Engineer: A histidine on a loop of the target, deoxycytidine triphosphate deaminase, sits against the binder's CDR3 and hydrogen-bonds to its backbone. The binder is a nanobody of 123 residues.

The target sequence is: MSADYPLADAVDNLVYEPVQVDENGIELTVSAVYEVAAPGRLDFGGDELADADLEPVPTELEAPDDEYGWWHLDGGQYVIQHNEFLTDLTEPVQLQPRNELLARGGSHPSMQVRDHLPLIPLTVAGGGLRLKENARVSRLVPLGGSARGE

The starting binder is: EVQLVESGGGVVQPGGSLRLSCAASGFDFRLYYLYWYRQAAGIERELIASINAGGLTEYVDSVKGRFTISRDNSENTMYLQMNSLRAEDTGLYYCASYGGPSMDPSKGPDEYWGQGTLVTVSS

Here is the predicted structure of the unmutated complex.
């Protein structure tokens, strides 16, 4: 049912399309959270670049029979991975945090993406954040026009 | 060196079961989406099941309820449990991984494939 929104055709592996896809864009969900286990390297010339080493953060069930758990994140720097894939678009789109994440002390950079979704740095404020498996954390928004029905 | 190696294929009667394994090395298995594809004779390779880094699974309708994909990150191994096998399930089964461990938006995703393991369902 995303034929009216070409962006939706470019996003695979949605958790639940009726909730994630609307006239304003597509919400993306979290599949994994990592912490930095060893630092990366950044230099002027590029010859000494190195990616950081990451370790998964485990989830905890609130009740033994729950299907999905929570990441209990203290304030600090993390990395998230989305459930969804982005296929190659003709024009880039904006990836940005959802307002619900921002309002609860989590944030990540906005950036342009076109042919894939990178791992995304997530900053958590000092009060921490409880983040559930498959929570909607980000939104893809078309750059060249409004997806809103205005 | 990146390797994906499938095993567990074989000959089985209709209604039987097989468990396929895909052993991975040379990359951080925990950070990749994983897939099973199959290729029957005369048909293009088709995706049949996937499991992402967080454990979310998807299946094509023809295998739903009969096949179960899983991953064991401590053993760097993905599995496909195949139950209630039918003649139509005969084919070469490939594992694949897709994605990358990079936060750099300018880098494209990595894609790795195994060589396949043959499943034959015949009476």
């Amino acid at each position: 049912m995303s034929a009216d929104y070409p962006l939706a055709d470019a996003v695979d592996n949605l958790v639940y399309e009726p909730v994630q896809v609307d006239e304003n864009g597509i919400e993306l969900t979290v599949s994994a959270v990592y912490e930095v286990a060893a630092p990366g390297r950044l230099d002027f010339g590029g010859d000494e670049l190195a990616d950081a080493d990451l370790e998964p953060v485990p989830t905890e069930l609130e009740a033994p029979d729950d299907e999905y758990g929570w990441w209990h994140l203290d304030g600090g720097q993390y990395v998230i991975q989305h459930n969804e894939f982005l296929t190659d678009l003709t024009e880039p789109v904006q990836l940005q945090p959802r307002n619900e994440l921002l309002a609860r002390g989590g944030s990540h950079p906005s950036m342009q993406v076109r042919d894939h979704l990178p791992l995304i740095p997530l900053t958590v404020a000092g009060g921490g954040l409880r983040l559930k498996e498959n929570a909607r954390v980000s939104r893809l928004v078309p750059l060249g026009g409004s997806a809103r029905g205005e | 060196e990146v390797q994906l190696v499938e095993s567990g294929g074989g000959v089985v009667q209709p209604g039987g079961s097989l468990r396929l394994s895909c052993a991975a090395s040379g990359f951080d298995f925990r950070l990749y989406y994983l897939y099973w594809y199959r290729q029957a004779a005369g048909i293009e390779r088709e995706l049949i099941a996937s499991i992402n880094a967080g454990g979310l699974t998807e299946y094509v309708d023809s295998v739903k309820g009969r096949f179960t994909i899983s991953r064991d990150n401590s053993e760097n191994t993905m599995y496909l449990q195949m139950n209630s096998l039918r003649a139509e399930d005969t084919g070469l089964y490939y594992c694949a991984s897709y994605g990358g461990p990079s936060m750099d938006p300018s880098k494209g995703p990595d894609e790795y494939w195994g060589q396949g393991t043959l499943v034959t369902v015949s009476s």

Analyst: Every structure and binding effect here, however plausible, is computed rather than measured. Numbering runs sequentially along each chain, with no antibody scheme. Each design is made from the current lead and compared with it, beginning with the starting binder.

Engineer: The binder's M103, in CDR3, rests against the target's V79, L119 and P121. Can I order M103N without worrying about losing binding?

Analyst: No, predicted binding drops sharply. The design has no reliable pose, but a short, polar asparagine is probably a poor substitute for methionine on such a hydrophobic patch.

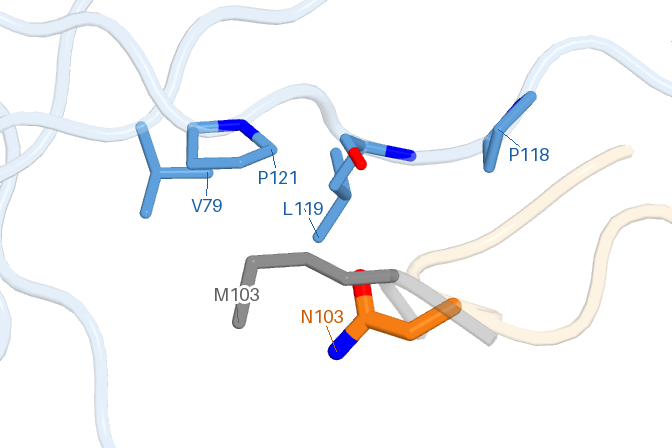
M103N is shown with the old side chain in gray, the new one in orange, and target residues V79, P118, L119 and P121 in blue. Here and below, any dashes link polar atoms that lie close in one sampled model; the text goes by what most predictions agree on, which may be fewer bonds.

Engineer: In CDR2, L56 lies against the target's V15 and N83. How does binding shift, if at all, with L56T?

Analyst: It is predicted to shift downward. The new contacts are uncertain, though threonine, being shorter and more polar, may cover less of that surface than leucine.

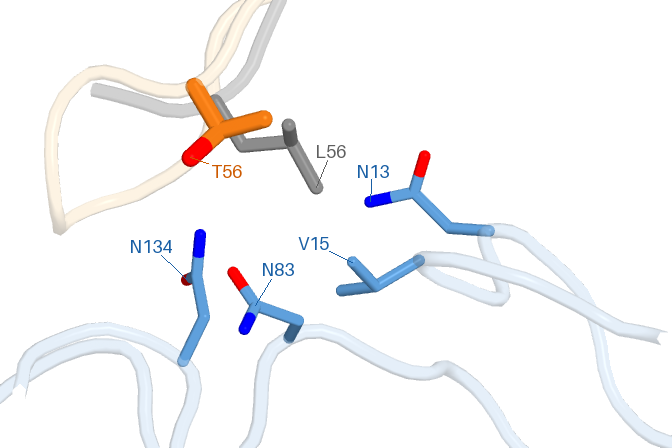
L56T is overlaid on the current lead's pose near target residues N13, V15, N83 and N134.

Engineer: N52, also in CDR2, hydrogen-bonds to the target's N83. Rank N52Q against the current lead: which binds more strongly?

Analyst: The current lead does, in the predictions. Glutamine keeps the amide but adds a methylene, which could push it out of hydrogen-bonding position. No dependable structure confirms that.

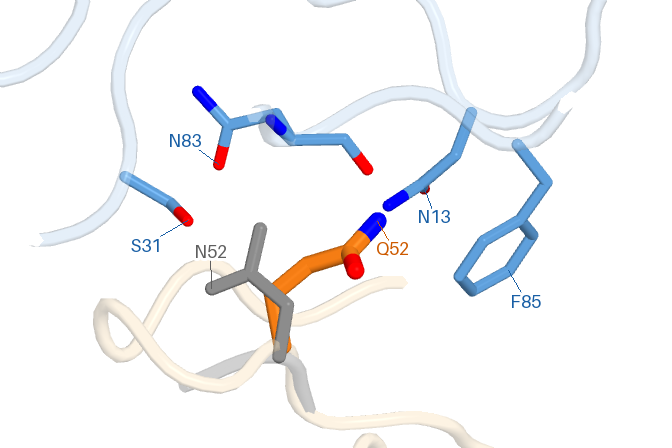
N52Q is overlaid on the current lead's pose near target residues N13, S31, N83 and F85.

Engineer: Y35 in CDR1 contacts the target's F85. What's the binding verdict on Y35F?

Analyst: Indifferent: no real change is predicted, so the lead keeps tyrosine. Phenylalanine still meets F85, which suggests that the hydroxyl contributes little here.

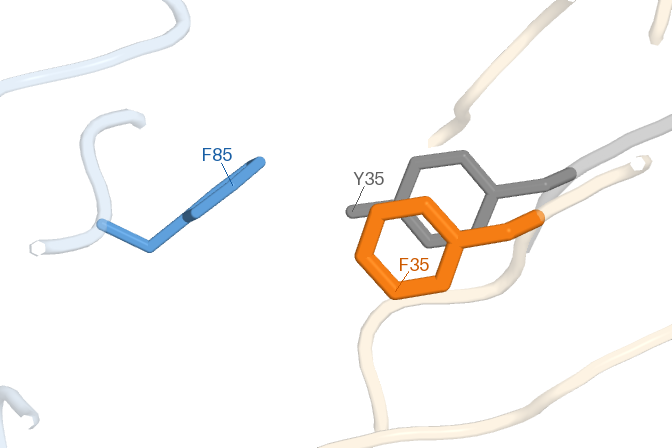
Y35F is shown beside the target's F85.

Engineer: L31 in CDR1 leans on the target's Y34, and its backbone hydrogen-bonds to the target's Q81. Can I order L31I and expect to keep binding?

Analyst: No, modelled binding drops, and the design cannot be placed with confidence. Isoleucine is the same size but branches nearer the backbone, so shape probably matters here as well as hydrophobicity.

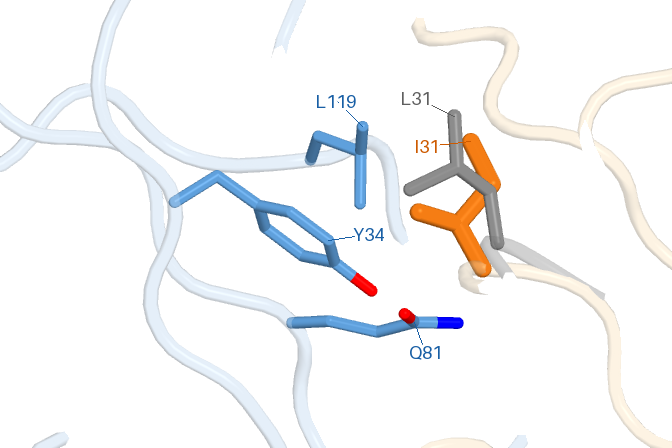
L31I is overlaid on the current lead's pose near target residues Y34, Q81 and L119.

Engineer: Back to the binder's L56, against the target's V15 and N83. Does binding shift with L56V?

Analyst: It shifts downward in the predictions, with no trustworthy pose. Valine is nonpolar and still loses, as threonine does, so their shorter reach or early branching is a likelier cause than polarity alone.

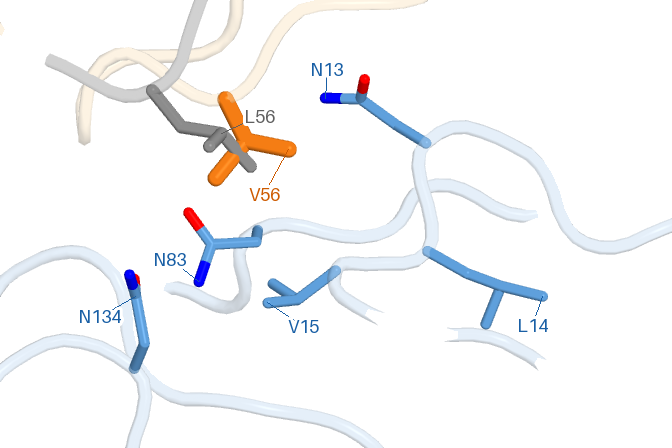
L56V is shown with target residues N13, L14, V15, N83 and N134.

Engineer: G100 in CDR3 only grazes the target's L119. Which binds more strongly, G100I or the current lead?

Analyst: The current lead is predicted to be stronger. Where isoleucine would sit is unclear, but its bulky, wholly nonpolar side chain may not suit the space beside this loop.

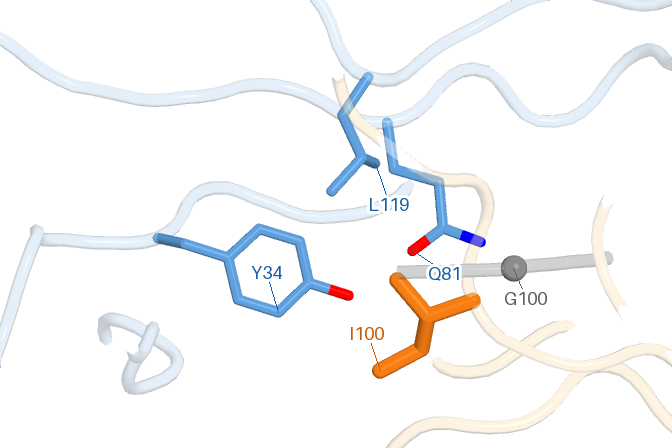
G100I is shown with target residues Y34, Q81 and L119.

Engineer: Y33 in CDR1 lies across the target's Q81, N83 and F85 and hydrogen-bonds to the backbone of H82 and N83. What's the verdict on Y33N?

Analyst: Indifferent: computed binding is about the same, and the lead stands. Asparagine hydrogen-bonds to the target's S31 instead. The binder's L31 moves its backbone bond from target Q81 to Y34 and gains contact with P56. The binder's N52 trades target N83 for the backbone of S31, and the binder's L56 also leaves N83. The new contacts may offset the lost ones.

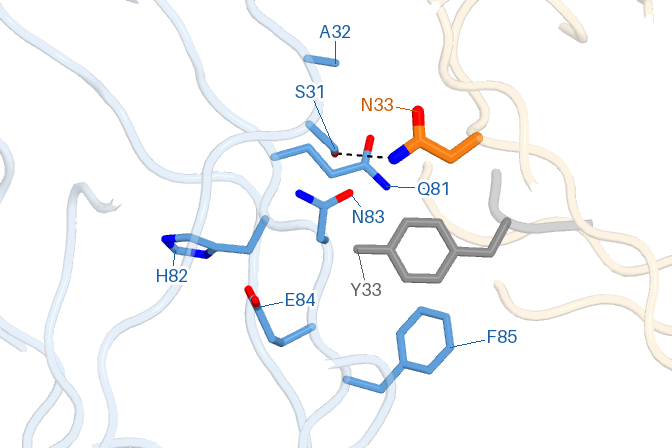
Y33N is shown with target residues including S31, Q81, H82, N83 and F85.

Engineer: R30 in CDR1 forms a salt bridge with the target's E55, touches P56 and bonds through its backbone to Y34. Can I order R30G without risking binding?

Analyst: No, binding is expected to fall. The pose is unresolved, but glycine offers no side chain to the target's E55 and P56, and it may also loosen the loop.

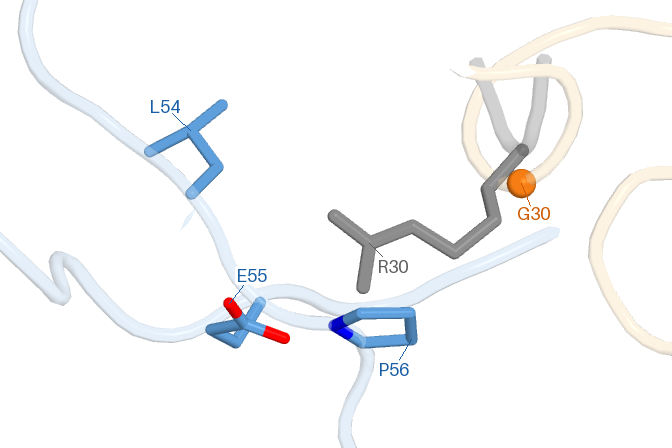
R30G is shown with target residues L54, E55 and P56.

Engineer: D104 in CDR3 makes only glancing contact with the target's H116 and P118. How does binding shift, if at all, with D104F?

Analyst: It shifts steeply downward in the predictions, leaving no credible pose. Such light contacts don't explain so large a loss. Aspartate may support the shape of CDR3, or the ring may not fit.

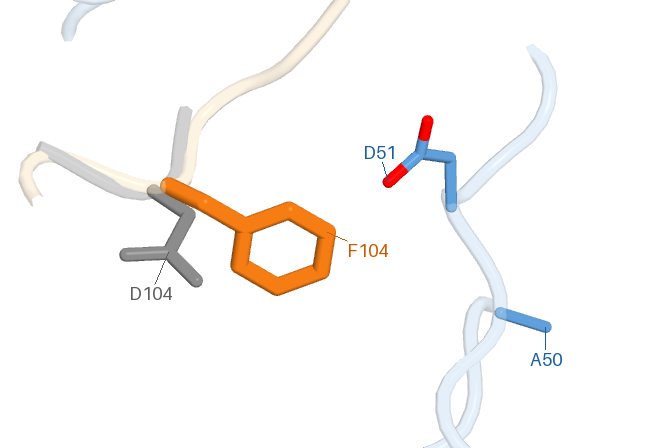
D104F is shown with target residues A50 and D51.

Engineer: P101 in CDR3 just brushes the target's L54 and L119. How does P101M rank against the current lead?

Analyst: They look equivalent in predicted binding, so proline stays. Methionine settles against the target's Q81 and L119, but the binder's L31 loses its backbone bond to Q81, and its L56 loses contact with target N83. The gain and losses plausibly cancel.

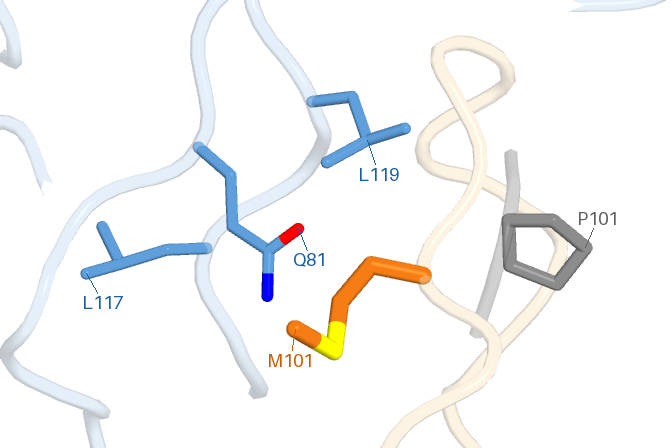
P101M is shown with target residues Q81, L117 and L119.

Engineer: K107 in CDR3 hydrogen-bonds through its backbone to the target's H116. Can I order K107Y without losing binding?

Analyst: No, computed binding declines, and the new contacts can't be assigned. Tyrosine could make the same backbone bond, so lysine's charge or flexibility probably matters too.

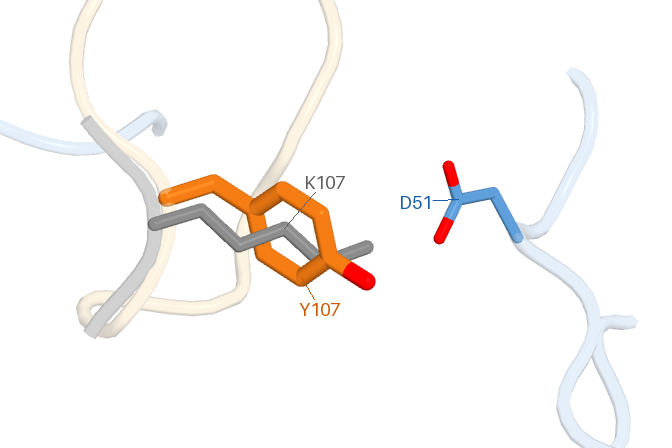
K107Y is shown beside the target's D51.

Engineer: Returning to the binder's G100, with its faint contact to the target's L119, does binding shift with G100T?

Analyst: It is predicted to shift upward, and this design becomes the current lead. Threonine nestles against the target's H116 and L117 and hydrogen-bonds to the L117 backbone. The binder's S102 also gains a hydrogen bond to target D51. Threonine is smaller than isoleucine and has a hydroxyl to offer the backbone, which may explain their opposite outcomes.

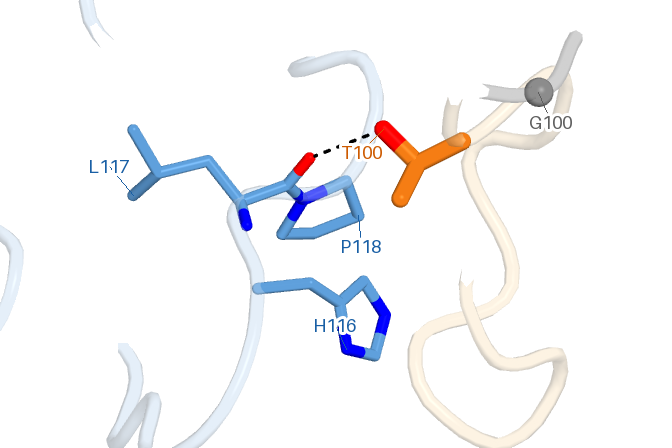
G100T is shown with target residues H116, L117 and P118.

Engineer: In this lead, the binder's K107 has a salt bridge to the target's D51 as well as its backbone bond to H116. What's the verdict on K107P?

Analyst: Unfavorable: much weaker predicted binding, with no reliable pose. Like tyrosine, proline removes the positive charge near D51. It also restricts the backbone and lacks an amide hydrogen, which could account for the heavier loss.

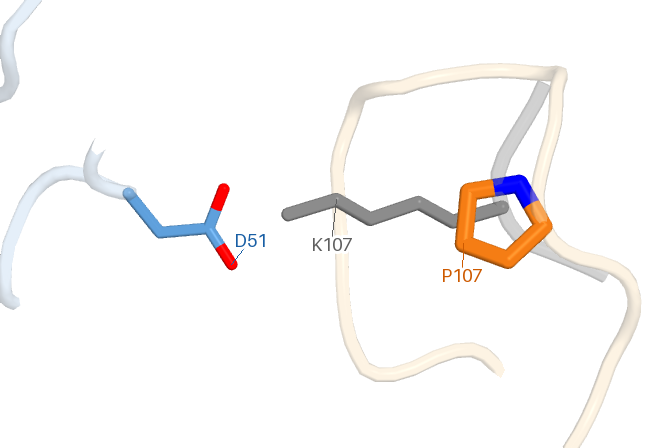
K107P is shown beside the target's D51.

Engineer: E58 in CDR2 scarcely reaches the target's N13. Can I order E58T without worrying about binding?

Analyst: Yes, binding is expected to hold steady, though the mutation isn't carried forward. Threonine is just as marginal against N13, so this position probably contributes little.

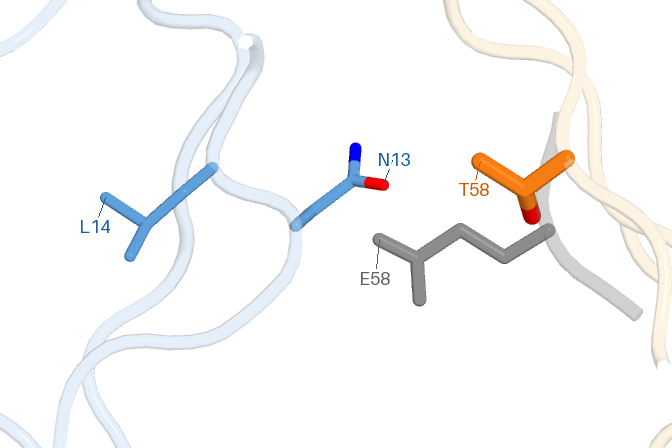
E58T is shown with target residues N13 and L14.

Engineer: The binder's R30 now hydrogen-bonds to the backbone of the target's L54, while pairing with E55 and touching P56. How does binding shift, if at all, with R30K?

Analyst: Modelled binding shifts upward, so R30K joins G100T in the current lead. Lysine keeps the L54 bond and lies along E55 and P56, without the salt bridge. The contacts don't readily explain the gain. Taken with R30G, it suggests that a long side chain helps here and that the slimmer lysine may fit more easily.

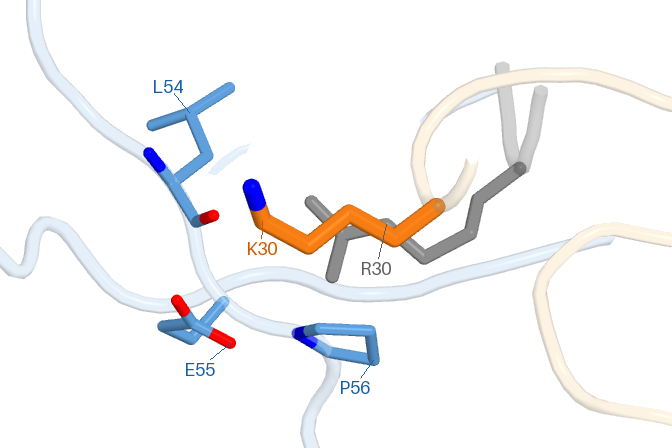
R30K is shown with target residues L54, E55 and P56.

Engineer: In the current lead, the binder's Y33 rests only on the target's F85. Rank Y33F against that lead: which binds more strongly?

Analyst: The variant appears far stronger in the predictions and becomes the lead. Phenylalanine fits against the target's S31, Q81, N83 and F85. The binder's N52 gains contact with target S31, and its L56 with target E133. Removing the hydroxyl may let the ring seat more closely. Asparagine gives up the ring altogether, which could be why it only breaks even in the earlier background.

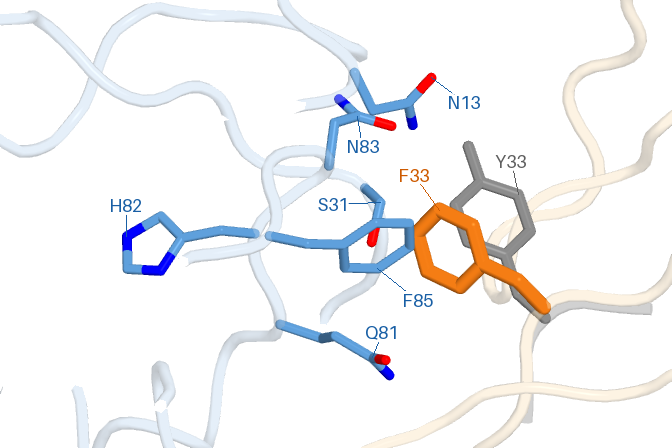
Y33F is shown with target residues N13, S31, Q81, H82, N83 and F85.

Engineer: Which design is best overall?

Analyst: The one carrying R30K, Y33F and G100T. It is predicted to bind far better than the start, and its interface is modelled with confidence.

Its sequence is: EVQLVESGGGVVQPGGSLRLSCAASGFDFKLYFLYWYRQAAGIERELIASINAGGLTEYVDSVKGRFTISRDNSENTMYLQMNSLRAEDTGLYYCASYGTPSMDPSKGPDEYWGQGTLVTVSS

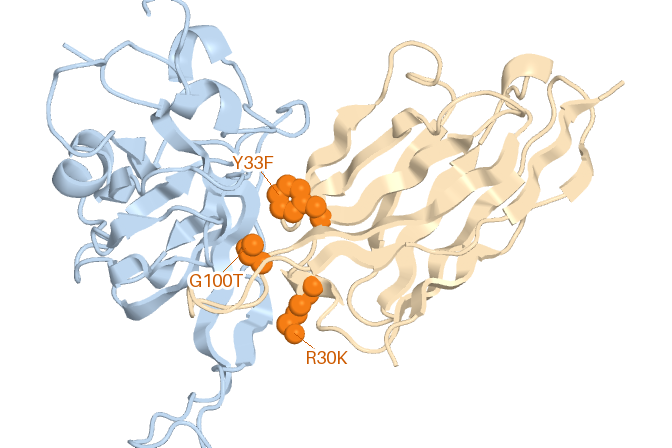
The whole final complex is shown with the target in pale blue, the binder in pale orange, and the side chains that differ from the start as orange spheres.

Engineer: What does this target want from a binder?

Analyst: The predictions favor a CDR3 that follows the target from H116 to P121, with backbone hydrogen bonds from binder S102 to target L119 and from binder P105 and K107 to target H116. On that loop they favor a small hydroxyl-bearing threonine at 100, a hydrophobic methionine at 103 for the target's V79, L119 and P121, and a positive lysine at 107 near its D51. Aspartate at 104 is worth keeping despite its light contact.

In CDR1, they favor lysine at 30 along the target's L54 to P56, leucine at 31 against its Y34, and phenylalanine at 33 over its Q81, N83 and F85. In CDR2, they favor the short amide of asparagine at 52 and the reach of leucine at 56. Binder positions 35, 58 and 101 each tolerate the substitution tried, without benefit.

The largest predicted losses come from asparagine at 103, phenylalanine at 104 and proline at 107, so those are the first to avoid. Glycine at 30, isoleucine at 100, tyrosine at 107 and shorter residues at 56 also lower predicted binding, as do changes as conservative as L31I and N52Q.